Target, a TIM-barrel domain-containing protein from Pseudomonadota: MSDSAVQFSVELKTVLEHEDRDHIFAPALALFPSALAKDITTFPLCNTNQITMEYLKTTRDCAPKNCYCAVFALDPFIDWKEFSALLLAAEFHGICNFPTIPSFDEVETNALAASDYSYEMELQRIKSFAGNQFEMLILYSSRNQFELCTKIIDEGTIHHCHVDRVADFSSC
Starting binder, a 73-residue minibinder and our first baseline: SEEFREKLMQRLEKELKELGEDPDEGAQKLAERIYERFKKIMENGEFDEKLLEEMVDYSLEFIEPLIRRQRAR

Every structure and every outcome below is computed, not measured, so experiments could tell a different story.

## Positions 26, 37, 58 and 61

Problem: Would the Gly26Asp + Arg37Lys + Tyr58Trp + Glu61Gly variant be preferred over the baseline for engaging the target?

Solution: Yes, it is predicted to bind better, and it becomes the new baseline. On the binder's third helix, Tyr58 touches target Cys46, Asn47 and Phe77; Trp58 keeps these and adds Pro44, Leu45 and Phe72. Gly61 gives up most of Glu61's contact with Phe77. On the second helix, Asp26 reaches Asn110, while Lys37 keeps a salt bridge to Glu108 but loses the one to Asp105. The larger aromatic ring probably helps by covering more nonpolar surface, though four substitutions share the credit.

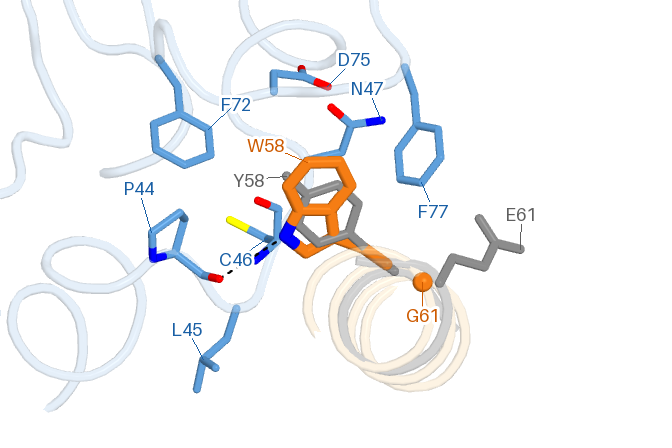
Tyr58Trp and Glu61Gly, with the old side chains in gray, the new ones in orange and target residues, including Leu45, Phe72 and Phe77, in blue. These views use one predicted model apiece and draw its polar contacts as dashes; a bond that most other predictions lack is treated as absent in the text.

## Position 33

Problem: Does Arg33Lys cost us anything in binding to the target?

Solution: No cost; predicted binding holds at about the same level, and the baseline stays. Arg33, on the second helix, pairs with target Asp105 and lies against Val107. Lys33 does both and adds a salt bridge to Glu108. Both side chains are positively charged, which likely explains why this acidic patch accepts either.

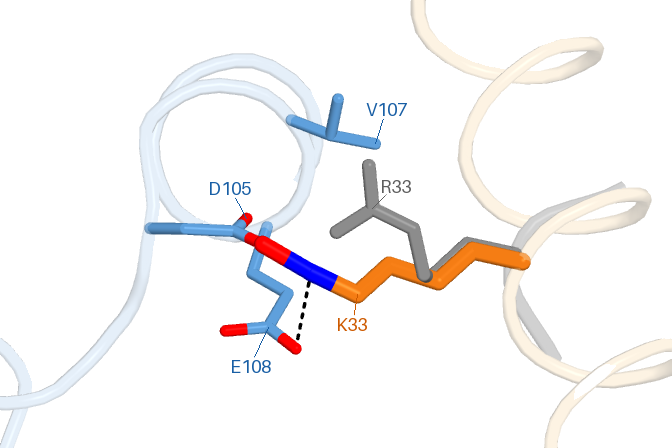
Arg33Lys beside target residues Asp105, Val107 and Glu108.

## Positions 37, 62 and 66

Problem: How would Lys37Asn + Phe62Ile + Leu66Ser change the binder's engagement with the target?

Solution: It weakens predicted engagement severely, so the baseline stays. Asn37 loses the salt bridge to target Glu108. On the third helix, Ile62 keeps Pro76 but drops Phe43 and Phe72, and Ser66 trades Leu66's contacts with Leu112 and Tyr117 for hydrogen bonds around Ala111 and Ser115. The likely problem is lost charge pairing and nonpolar contact, but the three substitutions cannot be separated.

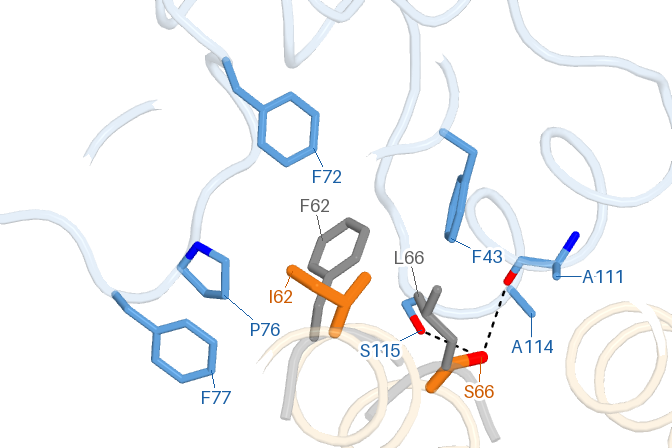
Phe62Ile and Leu66Ser near target residues including Phe43, Phe72, Pro76 and Ser115.

## Position 65

Problem: Would the Pro65Asn variant be preferred over the baseline for engaging the target?

Solution: Yes, it is predicted to bind better, and it becomes the new baseline. Pro65, on the third helix, only grazes target Ser115. Asn65 rests against Pro76 and hydrogen-bonds to Tyr117. As this is a single substitution, the gain belongs to it; a polar side chain that can hydrogen-bond, where proline's cannot, is a plausible reason.

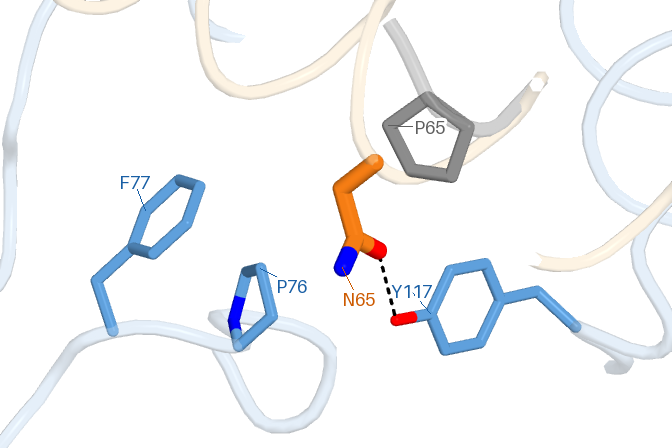
Pro65Asn beside target residues Pro76, Phe77 and Tyr117.

## Position 46

Problem: Does Glu46Asp cost us anything in binding to the target?

Solution: No cost; predicted binding stays about the same, and the baseline is kept. Position 46 lies in the loop between the second and third helices, and neither side chain makes a lasting contact with the target. Both are also negatively charged, so little should change.

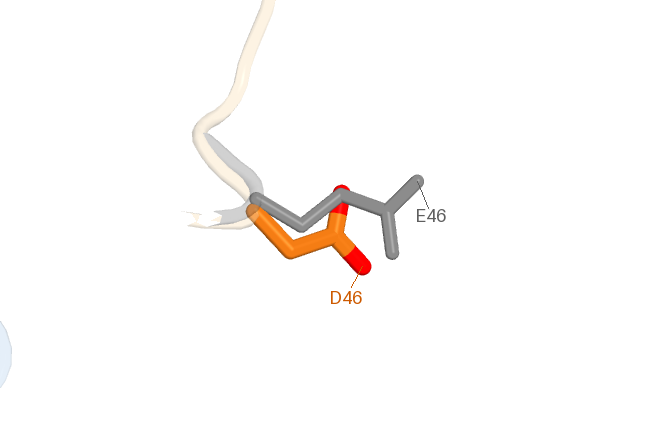
Glu46Asp, with no target residue close enough to be drawn.

## Positions 33, 47, 65 and 70

Problem: How would Arg33Lys + Phe47Leu + Asn65Val + Gln70Asn change the binder's engagement with the target?

Solution: It leaves predicted engagement about unchanged, and the baseline stays. Lys33 keeps the salt bridge to target Asp105. In the loop, Leu47 holds Phe32 but releases Pro33 and Leu36. Val65 loses the hydrogen bond to Tyr117 and gains contact with Phe77, while Asn70 settles on Ala114. Gains and losses may offset one another; the contacts alone don't settle it.

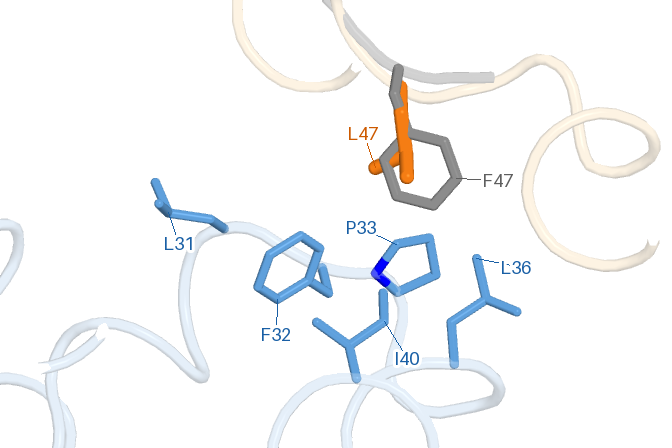
Phe47Leu near target residues including Phe32, Pro33 and Leu36.

## Positions 30, 34, 47 and 51

Problem: Would the Leu30Gln + Ile34Met + Phe47Arg + Leu51His variant be preferred over the baseline for engaging the target?

Solution: No; the baseline is predicted to bind better and stays. Gln30, on the second helix, still touches target Phe43, Glu108 and Ala111, as Leu30 does. Met34 is as marginal as Ile34. Arg47 loses Leu36, and His51, at the start of the third helix, all but leaves Leu31 and Phe32. Polar groups replacing nonpolar ones beside nonpolar residues are a likely cause, but no single substitution can be blamed.

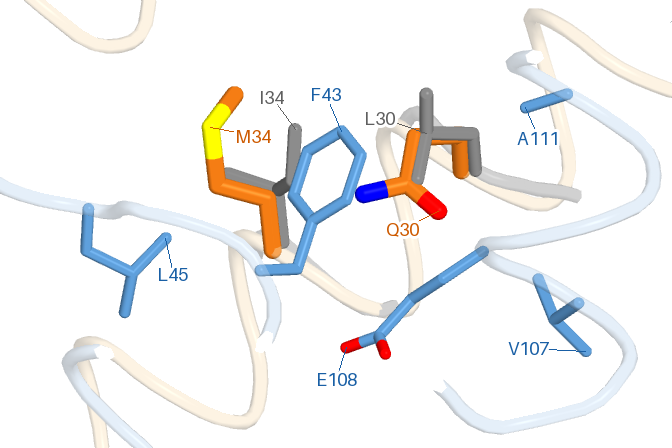
Leu30Gln and Ile34Met near target residues including Phe43, Glu108 and Ala111.

## Positions 27, 33 and 62

Problem: Does Ala27Ile + Arg33Lys + Phe62Leu cost us anything in binding to the target?

Solution: No, it is predicted to gain binding, and it becomes the new baseline. Ala27, on the second helix, has no steady contact; Ile27 reaches target Ala111. Lys33 pairs with both Asp105 and Glu108. Leu62 keeps Phe43 and Pro76 but gives up Phe72 and Leu112. Arg33Lys alone changed little earlier, so the added nonpolar contact from Ile27 is a reasonable suspect, not a proven one.

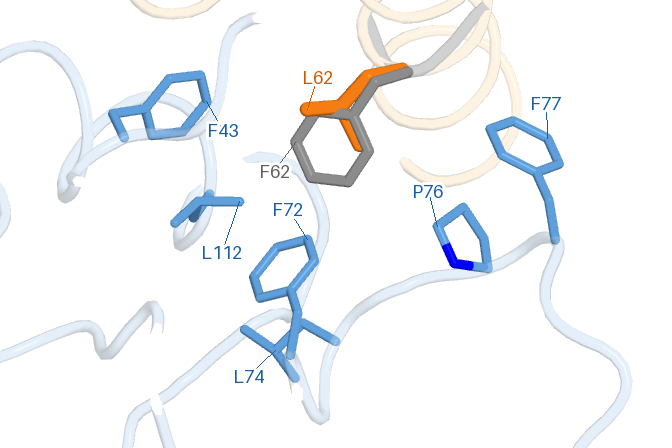
Phe62Leu among target residues including Phe43, Phe72, Pro76 and Leu112.

## Position 44

Problem: How would Asn44Trp change the binder's engagement with the target?

Solution: It leaves predicted engagement about unchanged, and the baseline stays. Asn44, near the end of the second helix, has no steady contact, whereas Trp44 lies against target Pro33, Ala35 and Leu36. Why this new nonpolar contact brings no predicted gain isn't clear from the structure.

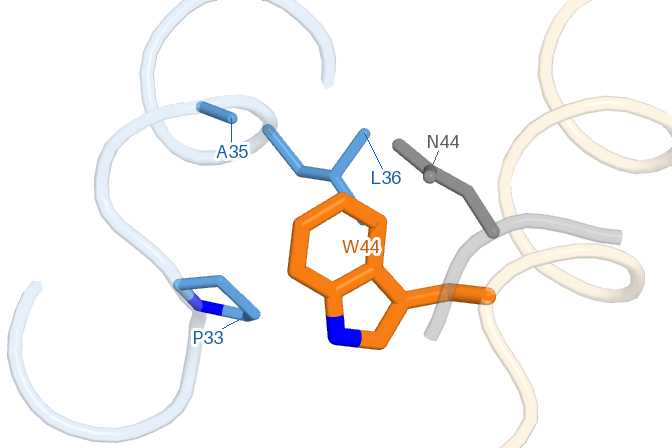
Asn44Trp beside target residues Pro33, Ala35 and Leu36.

## Position 47

Problem: Would the Phe47Ala variant be preferred over the baseline for engaging the target?

Solution: Neither is predicted to bind better, so the baseline stays. Loop residue Phe47 touches target Phe32, Pro33, Leu36 and Ile40; the small Ala47 reaches none of them steadily. Evidently these contacts add little to the predicted binding, however sensible they look.

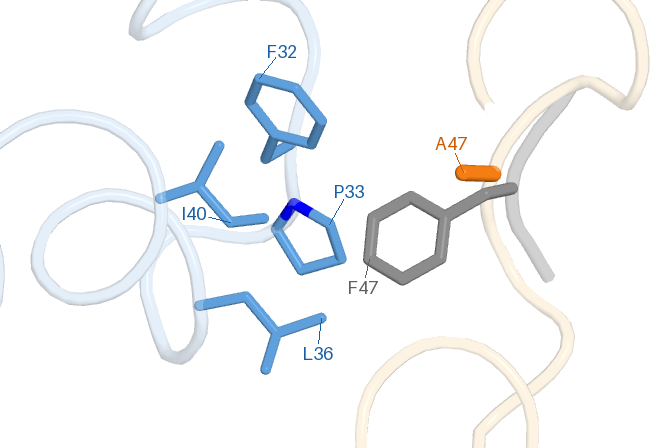
Phe47Ala near target residues Phe32, Pro33, Leu36 and Ile40.

## Positions 33, 47, 61 and 66

Problem: Does Lys33Ser + Phe47Val + Gly61Ser + Leu66Gly cost us anything in binding to the target?

Solution: Yes, predicted binding is lost, and the baseline stays. Ser33 swaps the salt bridges to target Asp105 and Glu108 for one hydrogen bond to Glu108. Val47 keeps only Phe32, Ser61 gains Phe77, and Gly66 nearly lets go of Ser115 and Tyr117. Since Phe47Ala alone is tolerated, the missing charge at 33 and missing side chain at 66 are likelier causes, though they aren't separated.

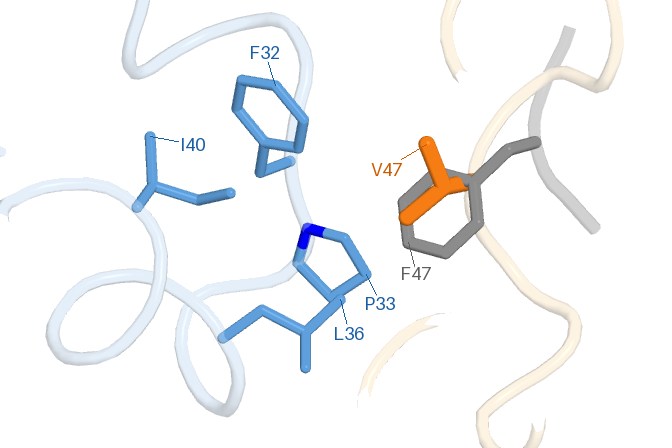
Phe47Val near target residues Phe32, Pro33, Leu36 and Ile40.

## Positions 27, 58 and 73

Problem: How would Ile27Asn + Trp58Gly + Arg73Asp change the binder's engagement with the target?

Solution: It weakens predicted engagement severely, and the baseline stays. Gly58 abandons everything Trp58 holds, from target Pro44 through Asp75 to Phe77, including hydrogen bonds to the backbone of Pro44 and Cys46. Near the binder's end, Asp73 loses Arg73's salt bridge to Asp116, and Asn27 barely meets Ala111. Losing the large aromatic ring and reversing a charge opposite an acidic residue would both be expected to hurt; their shares are unknown.

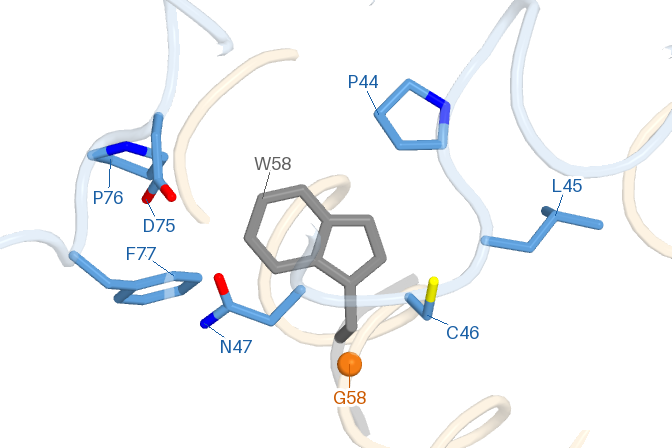
Trp58Gly near target residues including Pro44, Leu45, Cys46 and Phe77.

## Positions 26, 30 and 47

Problem: Would the Asp26Leu + Leu30Arg + Phe47Lys variant be preferred over the baseline for engaging the target?

Solution: No; the baseline is predicted to bind better and stays. Leu26 keeps target Asn110 and adds Ala114. Arg30 holds Phe43 and Ala111 but loses Glu108, and Lys47 has no steady contact. A charged side chain replacing Leu30 against Phe43 and Ala111 may be the weak point, but the trio is not untangled.

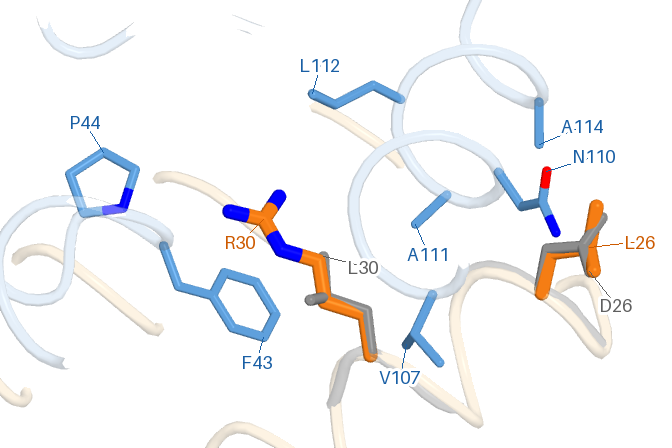
Asp26Leu and Leu30Arg near target residues including Phe43, Asn110, Ala111 and Ala114.

## Position 41

Problem: Does Ile41Met cost us anything in binding to the target?

Solution: No cost; predicted binding holds at about the same level, and the baseline stays. On the second helix, Ile41 and Met41 both rest against target Ile40. One nonpolar side chain replaces another, which probably explains the small effect.

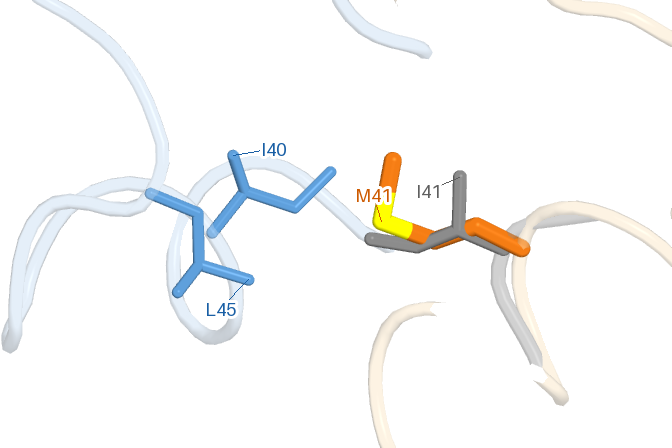
Ile41Met beside target residues Ile40 and Leu45.

## Positions 44, 61, 65 and 70

Problem: How would Asn44Glu + Gly61Ala + Asn65Val + Gln70Asn change the binder's engagement with the target?

Solution: It leaves predicted engagement about unchanged, and the baseline stays. Glu44 touches target Leu36 and Ala61 touches Phe77. Val65 again exchanges the Tyr117 hydrogen bond for Phe77, and Asn70 hydrogen-bonds to the backbone of Ala114. Small gains may balance the lost bond, but the group hides individual effects.

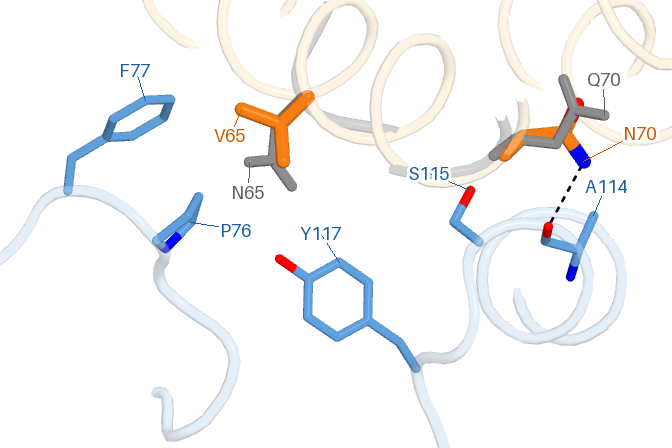
Asn65Val and Gln70Asn near target residues including Pro76, Phe77, Ala114 and Tyr117.

## Position 29

Problem: Would the Lys29Leu variant be preferred over the baseline for engaging the target?

Solution: Neither is predicted to bind better, so the baseline stays. Lys29 and Leu29, on the second helix, both just brush target Val107. With so little contact, the change from charged to nonpolar probably has little to act on.

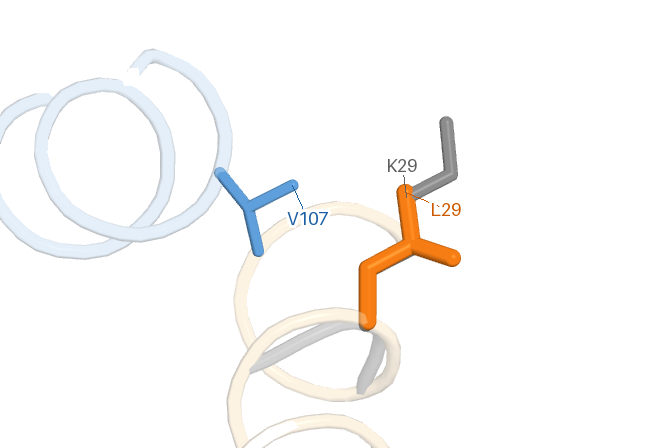
Lys29Leu beside target residue Val107.

## Positions 29, 62, 64 and 70

Problem: Does Lys29Ala + Leu62Phe + Glu64Ala + Gln70Asn cost us anything in binding to the target?

Solution: No cost; predicted binding stays about the same, and the baseline is kept. Phe62 regains target Phe72 and Leu112 while keeping Phe43 and Pro76. Ala29 still only skims Val107, position 64 touches nothing steadily before or after, and Asn70 stays at Ala114. Both residues at 62 are nonpolar, which may be what matters there.

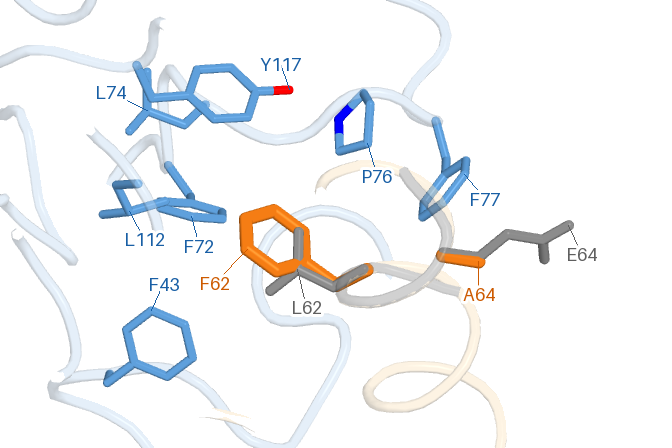
Leu62Phe and Glu64Ala near target residues including Phe43, Phe72, Pro76 and Leu112.

## What this target wants

The best design overall is the Ala27Ile + Arg33Lys + Phe62Leu variant, built on the two earlier gains and predicted to bind far better than the start: SEEFREKLMQRLEKELKELGEDPDEDIQKLAEKIYEKFKKIMENGEFDEKLLEEMVDWSLGLIENLIRRQRAR

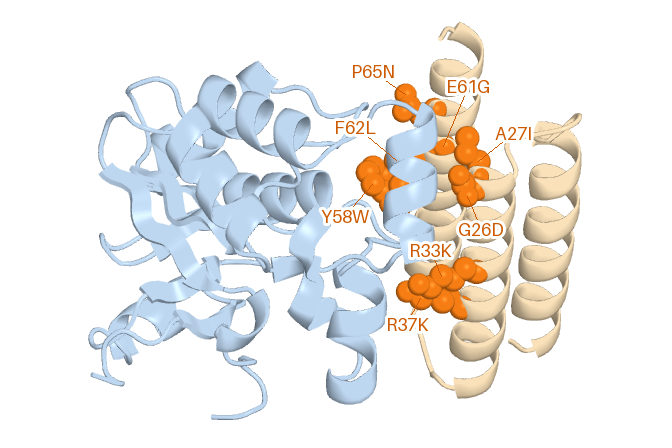
The whole final complex, with the target in pale blue, the binder in pale orange and the side chains that differ from the start as orange spheres.

The predictions favor a broad aromatic residue at 58, ideally Trp, over the target's Leu45, Cys46 and Phe77. They favor nonpolar side chains at 27, 30 and 66, and Phe or Leu at 62. Positive charge suits 33, as Lys or Arg, and also 37 and 73, facing Asp105, Glu108 and Asp116. Asn at 65 clearly improves on Pro, though Val appears tolerable in mixed variants.

Positions 29, 41, 46 and 47 look forgiving: even Phe47Ala costs nothing predicted. Filling space at 44 brings no predicted gain either.

What to avoid is less certain, because every losing variant combines substitutions. The suspects are polar or charged residues at 30, a small residue at 58 or 66, and loss of positive charge at 33, 37 or 73.